User: The target is an OsmC family protein from Pseudomonadota. Every structure and every binding outcome discussed here is computed: a model's prediction, not a measurement.
Target sequence: MELVLIGTGGCSAFDVVHILEKGREAIEDCVVELDADRAETDPKVFTRIHMHFIVKGRALSHDKVKRAIDLSIEKYCSASAMMAKTATITHDFEVVETGAQ
Starting binder, the first current lead: MSIEEANELLREASERMVEEVRRAGSEREAYEIIGRYMMIFIAILAAVEEPLSPKLKMRIHMGLEYVENAKGEEIKVPIPTVELQ

Folding the sequences together gives this model.
């Protein structure tokens, strides 16, 4: 169950890409870094999951990237709340300009 | 399943997904194909075995490839890879 949470959280990057493409943003790449803690005793369920999104592209709108991530996380949190109620889920992001690289 | 085995399975599934997207007759069909493969990617990621430690650090990269479908439309297709940090 808890590994499905990580898999679903990682796949939130696809939702971010899809939303930004519909908004005609020049996204080139999306990375999700997951940082999680487990309970020390069995069952070693996740107690904290942090998702750091790295969104890469040319002239990306910071506001549009934020909105895309917020929407994807809202969807993720709704699904995970139904499956696991033991983890605190947080996120943040950064935008990386790729036009001059 | 090891990280190396997971990435091999992710690569193989991604190749099949790209082949199906190339044959898609519409953008809608292409995204339906991608959506079905997302469930396979989730299953692979969920099967990754890591040391029983109190902390997990994982990086999932959704690389984007441009794939032209049968209608000539350019589709950005996610190609996932995973690593432990």
Take H61E first. What does His61 do on the binder's first strand, and how does the variant fare?

Model: In the starting model, binder His61 hydrogen-bonds to target Asp29 and packs against Asp29 and Val31. The mutation is favored by the calculation, so H61E becomes the current lead. Glu61 keeps the packing but sets a negative charge near Asp29, also negative. That should be a cost, so the contacts don't explain the gain.

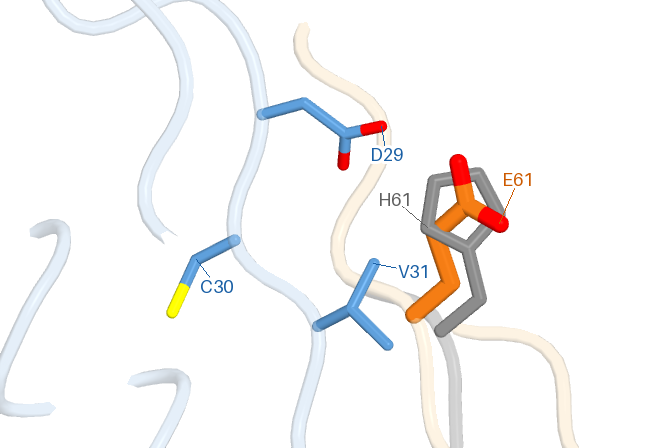
Close-up of H61E, with the old side chain in gray, the new one in orange and target residues Asp29, Cys30 and Val31 in blue. The close-ups each come from a single predicted structure, whose polar contacts are dashed; the discussion ignores those that don't recur across predictions.

User: Next is L64Y, further along the same strand. What happens when Leu64 becomes an aromatic residue with a hydroxyl?

Model: Binder Leu64 lies against target Val17, Ile27 and Glu28. The variant is strongly disfavored by the calculation, and the current lead stays. Tyr64 still packs on Val17 and gains packing and a hydrogen bond with Glu21, but it loses Ile27 and Glu28. Elsewhere, binder Ile34 and Met38 lose target Phe14, and Ile42 trades Cys11 for Leu3, while Ile60 picks up Gly9. A likely reason is that the bulkier, more polar side chain suits this spot less well than leucine, and the new hydrogen bond doesn't make up for it.

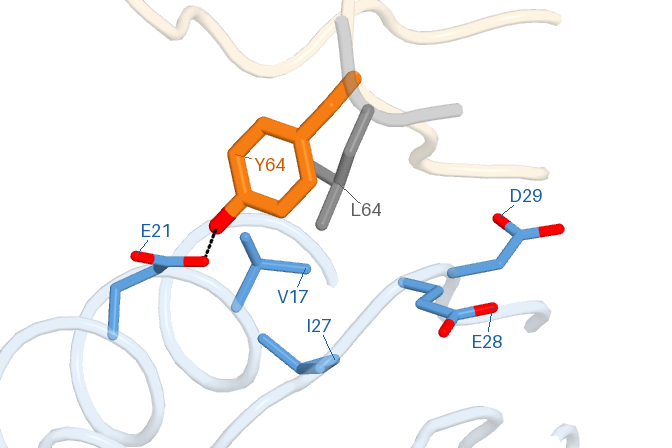
Close-up of L64Y, with target residues Val17, Glu21, Ile27, Glu28 and Asp29.

User: Now M38R, on the binder's second helix. What does Met38 touch, and can a charged residue replace it?

Model: Met38 packs on target Cys11 and Phe14. The calculation favors the replacement, and the current lead now carries M38R alongside H61E. Arg38 gives up Cys11, stays against Phe14 and forms a salt bridge with target Asp15. That pairing of opposite charges probably helps. Other contacts shift too: binder Val48 and Ile60 now reach target Ile6, Glu50 hydrogen-bonds to the Ile6 backbone, Lys55 is no longer near the like-charged target Arg48, and Arg59 loses its salt bridge with target Glu33. The gain can't be pinned on the Asp15 contact alone.

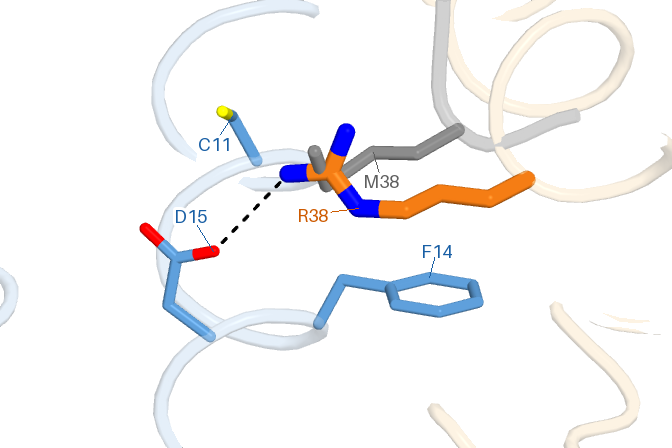
Close-up of M38R, with target residues Cys11, Phe14 and Asp15.

User: M58A trims a long side chain on the first strand to a single methyl. What is at stake there?

Model: Met58 packs on target Ile6 and Leu34, and its backbone pairs with that of Leu34. The variant is favored by the calculation and becomes the current lead, which now holds H61E, M38R and M58A. Ala58 is modelled touching the same two residues, with the backbone pairing intact. The contacts therefore don't say why smaller is better, only that a small nonpolar side chain is enough here.

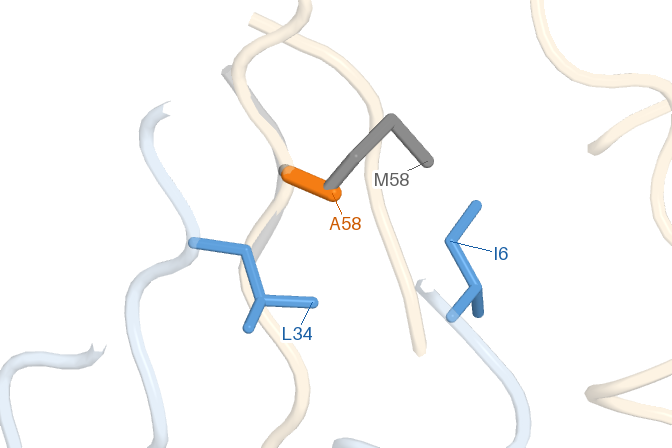
Close-up of M58A, with target residues Ile6 and Leu34.

User: What about K55R, which swaps one positive residue for another near the start of that strand?

Model: Lys55 forms a salt bridge with target Asp37. The calculation neither favors nor disfavors the mutation, so the current lead is unchanged. Arg55 pairs with target Asp35 instead, and also comes near target Arg48, which carries the same charge. One acidic partner replaces another, which may be why little changes.

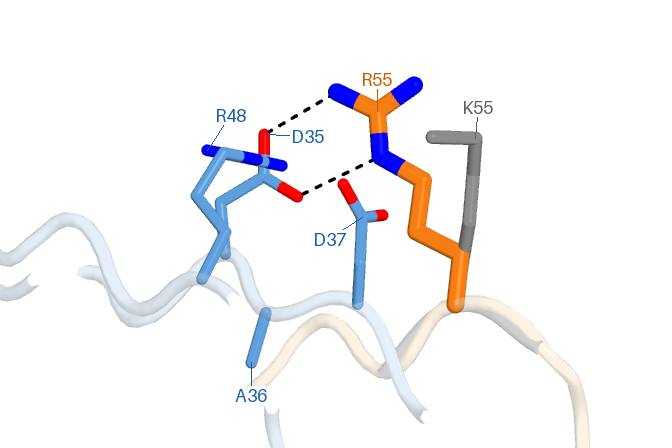
Close-up of K55R, with target residues Asp35, Ala36, Asp37 and Arg48.

User: G63Y puts a large ring where the first strand has no side chain at all. What does Gly63 do before the change?

Model: Very little by way of contact: it sits near target Glu28 and Asp29 and only just meets them. The variant is strongly disfavored by the calculation, and the current lead stands. The model doesn't settle on a trustworthy placement for this variant, so there are no new contacts to interpret. A plausible reading is that there is no room for so large a side chain.

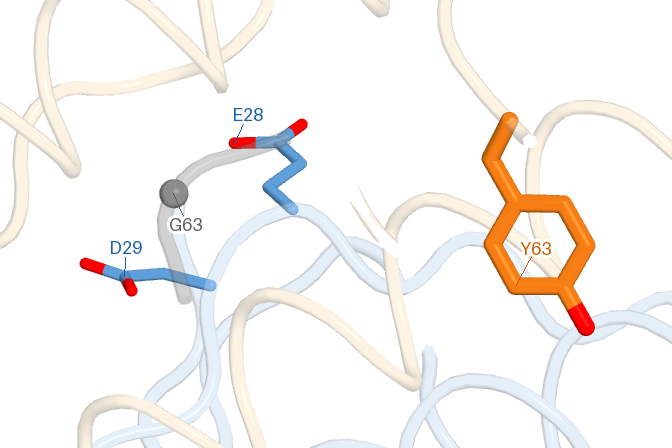
G63Y laid onto the earlier design's pose, near target residues Glu28 and Asp29.

User: Back to the second helix with L45E. Leu45 is nonpolar and glutamate is charged, so what does the model make of the exchange?

Model: In the current lead, Leu45 packs on target Ile6. The mutation comes out neutral, and the lead is kept. Glu45 still lies against Ile6 and adds Gly10. Around it, binder Ile34 gains target Phe14, Leu56 gains Leu5 and Glu27 forms a salt bridge with target Arg24, while Ile42 loses Phe14 and Glu50 loses its packing on Ile6. Binder Arg59 also moves away from the like-charged target Lys56. These gains and losses may roughly cancel.

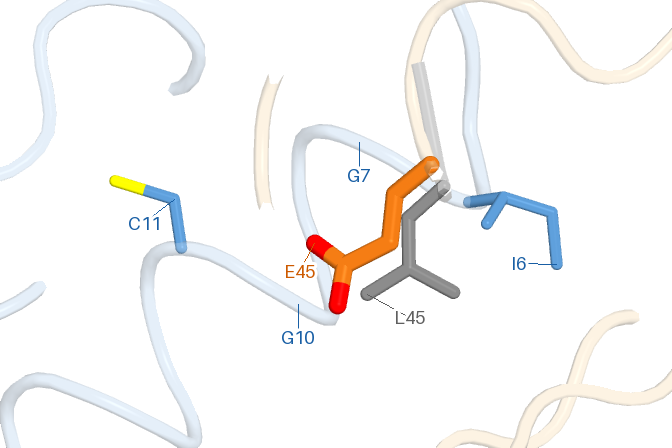
Close-up of L45E, with target residues Ile6, Gly7, Gly10 and Cys11.

User: E61Q returns to a position that has already changed once. Does removing the negative charge near Asp29 matter?

Model: Glu61 packs on target Asp29 and Val31 despite the like charge beside it. The calculation sees no real difference between glutamate and glutamine, so the lead keeps Glu61. Gln61 holds the same packing and adds a hydrogen bond to Asp29. Relieving the repulsion brings no predicted benefit, which suggests that the charge at this position matters little.

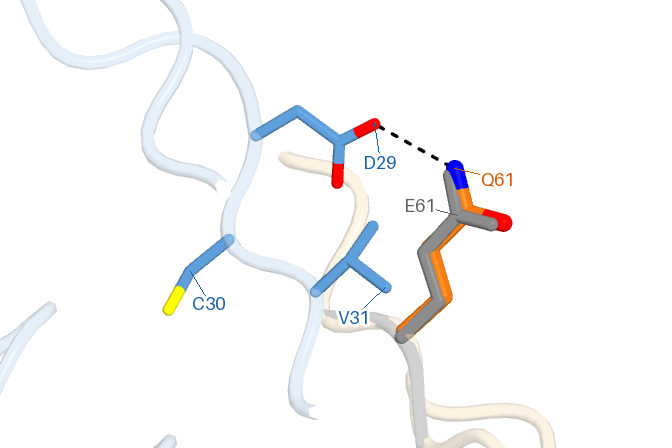
Close-up of E61Q, with target residues Asp29, Cys30 and Val31.

User: L52P changes the loop between the second helix and the first strand. What does Leu52 hold on to?

Model: It packs on target Met1. The variant scores level with the current lead, which is retained. Pro52 leaves Met1 and makes only slight contact with target Arg38 and Lys44. At a distance, binder Arg38 gains a hydrogen bond to target Tyr76, and binder Ile42 loses Phe14. The Met1 contact is probably worth little, though the shifts elsewhere blur that conclusion.

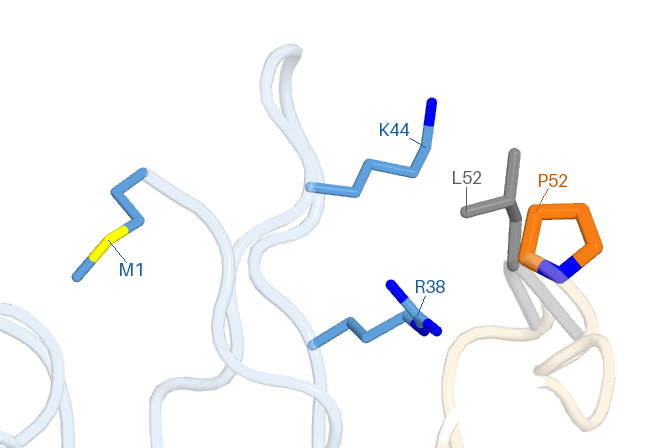
Close-up of L52P, with target residues Met1, Arg38 and Lys44.

User: I42V shortens a nonpolar side chain on the second helix. What does Ile42 contact, and is the lost bulk missed?

Model: Ile42 packs on target Cys11 and Phe14. The calculation is indifferent to the mutation, and the lead stays put. Val42 meets the same two residues. Both side chains are branched and nonpolar, so the close match is unsurprising.

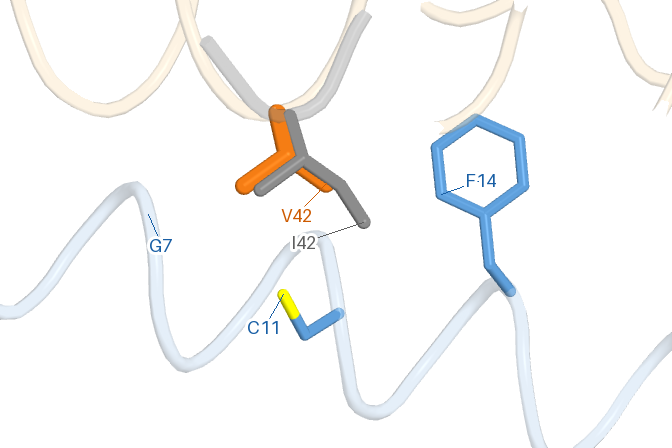
Close-up of I42V, with target residues Gly7, Cys11 and Phe14.

User: K57Y trades a positive charge on the first strand for an aromatic ring. What is Lys57 doing?

Model: It packs on target Asp35, with no salt bridge modelled. Tyrosine is neither favored nor disfavored by the calculation, so Lys57 remains in the lead. Tyr57 also packs on Asp35. As lysine's charge makes no modelled pairing here, losing it may cost little.

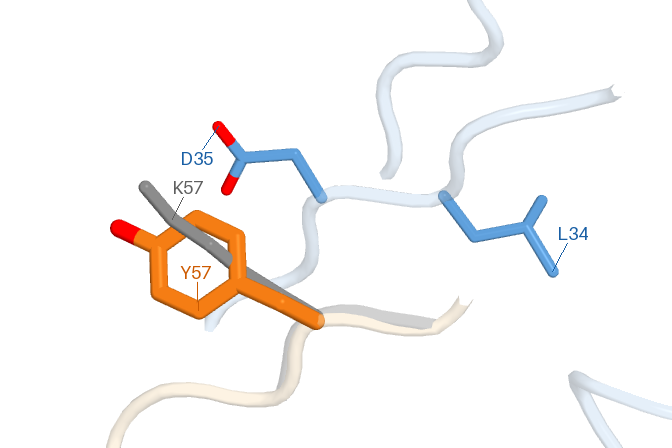
Close-up of K57Y, with target residues Leu34 and Asp35.

User: L56M, next door, exchanges one nonpolar residue for another. What does Leu56 contribute?

Model: Its side chain packs on target Phe46, and its backbone pairs with that of Ala36. The variant is rated about equal to the current lead, which doesn't change. Met56 keeps both contacts and also reaches Ile6, yet the extra contact earns no predicted gain. The two side chains are similar in size and polarity, which fits the result.

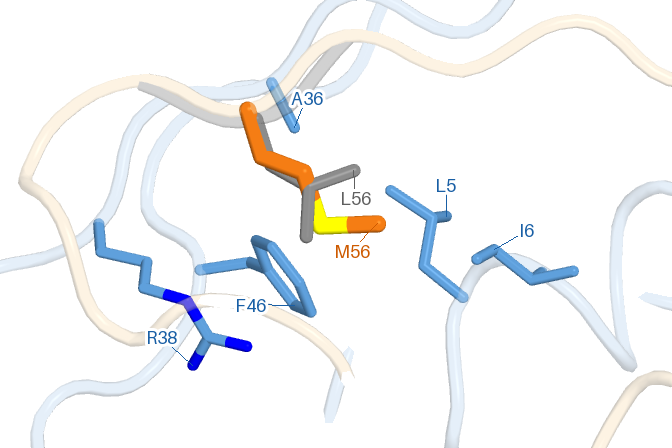
Close-up of L56M, with target residues Leu5, Ile6, Ala36, Arg38 and Phe46.

User: R59K keeps the positive charge but changes its shape. What does Arg59 engage?

Model: Arg59 packs on target Val31 and forms a salt bridge with Glu33, with the like-charged target Lys56 close by. The calculation shows no preference, and the lead keeps arginine. Lys59 retains only the Val31 packing: the salt bridge goes, but so does the close approach to Lys56. Losing one attraction and one repulsion together may leave the balance where it was.

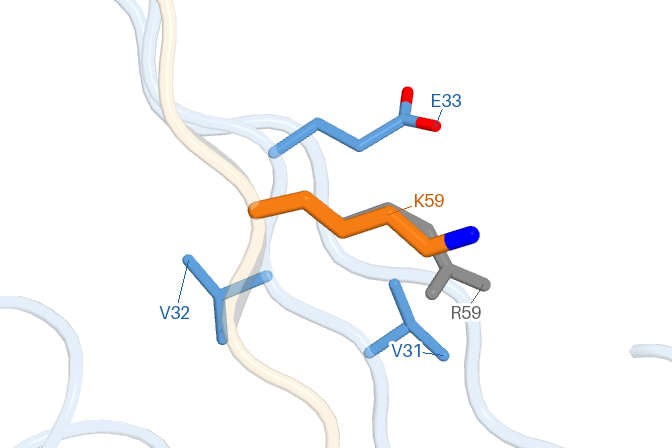
Close-up of R59K, with target residues Val31, Val32 and Glu33.

User: L45W revisits the helix position where glutamate was tried. Does a large aromatic ring do anything different?

Model: The residue being replaced is again Leu45, packed on target Ile6. This mutation is also neutral by the calculation, and the lead holds. Trp45 spreads over Ile6, Gly10 and Phe14. Elsewhere, binder Ile34 gains Phe14 and Leu56 gains Leu5, but Ile42 and Pro78 both lose Phe14, and Arg59 is no longer near target Lys56. The ring may simply take over contact with Phe14 that other binder residues already provide.

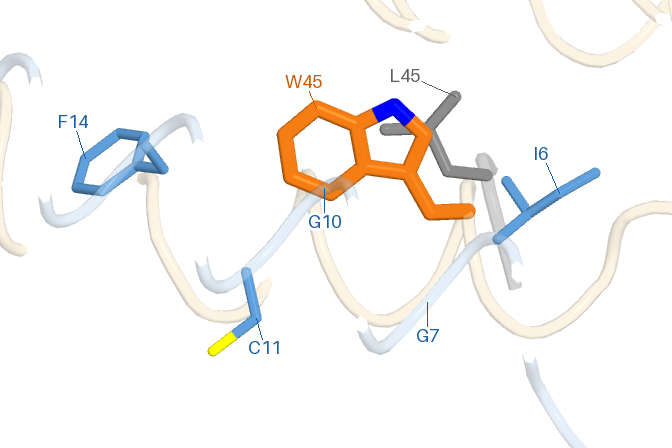
Close-up of L45W, with target residues Ile6, Gly7, Gly10, Cys11 and Phe14.

User: K76R is on the binder's second strand. What does Lys76 do, and does arginine do it too?

Model: Lys76 packs on target Glu21, forms a salt bridge with it, and hydrogen-bonds to the backbone of Ile27. The calculation puts the two residues on a par, so lysine stays in the lead. Arg76 preserves all of this and adds a hydrogen bond to the backbone of Glu25. Both side chains bring the positive charge that suits Glu21, and the additional bond earns no predicted advantage.

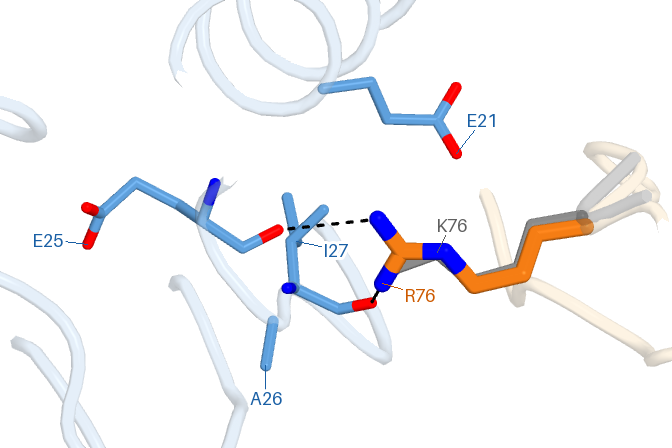
Close-up of K76R, with target residues Glu21, Glu25, Ala26 and Ile27.

User: Now I42L, at the helix position where valine was tried. How does leucine compare?

Model: Ile42 still packs on target Cys11 and Phe14 in the current lead. Leucine is neither favored nor disfavored by the calculation, and Ile42 is kept. Leu42 holds both contacts and adds Gly10. With valine also neutral, the position seems to accept any of these three aliphatic side chains.

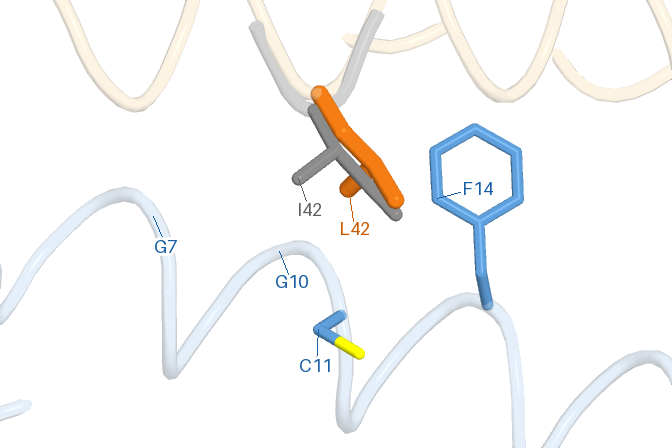
Close-up of I42L, with target residues Gly7, Gly10, Cys11 and Phe14.

User: Which design stands at the end, and how does it compare with the start?

Model: The final lead carries M38R, M58A and H61E, and the calculation strongly favors it over the starting design. Its interface is modelled with confidence.
Final binder: MSIEEANELLREASERMVEEVRRAGSEREAYEIIGRYRMIFIAILAAVEEPLSPKLKARIEMGLEYVENAKGEEIKVPIPTVELQ

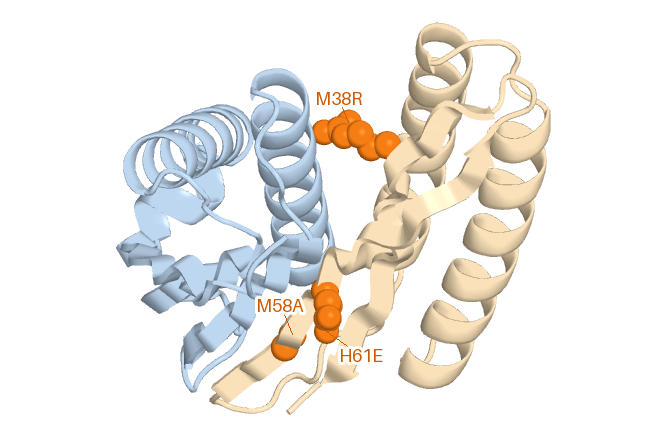
The whole final complex, with the target in pale blue, the binder in pale orange and the side chains changed from the start as orange spheres.

User: So what does this target want from a binder?

Model: The predictions favor two surfaces working together. One is the binder's first strand, whose backbone pairs with the target strand running from Cys30 to Ala36. There, position 58 does better with a small alanine than with methionine, and position 64 wants leucine rather than tyrosine. Position 63 should stay glycine rather than become tyrosine, the only alternative tried. Position 61 prefers glutamate to histidine, with glutamine equivalent to glutamate, for reasons the contacts leave open.

The other surface is the second helix, facing target Cys11 and Phe14. Position 42 suits an aliphatic side chain, the only kind tested. Position 38 favors arginine over methionine, plausibly because it can pair with Asp15, though other contacts move as well. Position 45 tolerates leucine, glutamate or tryptophan.

Positive residues at 55 and 76 suit the acidic target residues they meet, and lysine and arginine serve equally. At 59 the two are also equal, even though lysine loses the salt bridge. Position 56 takes leucine or methionine, 57 takes lysine or tyrosine, and 52 takes leucine or proline.

What to avoid is a bulky ring at 63 or 64. Nor is an added contact a reliable sign of a better design: several variants gain one with no predicted benefit.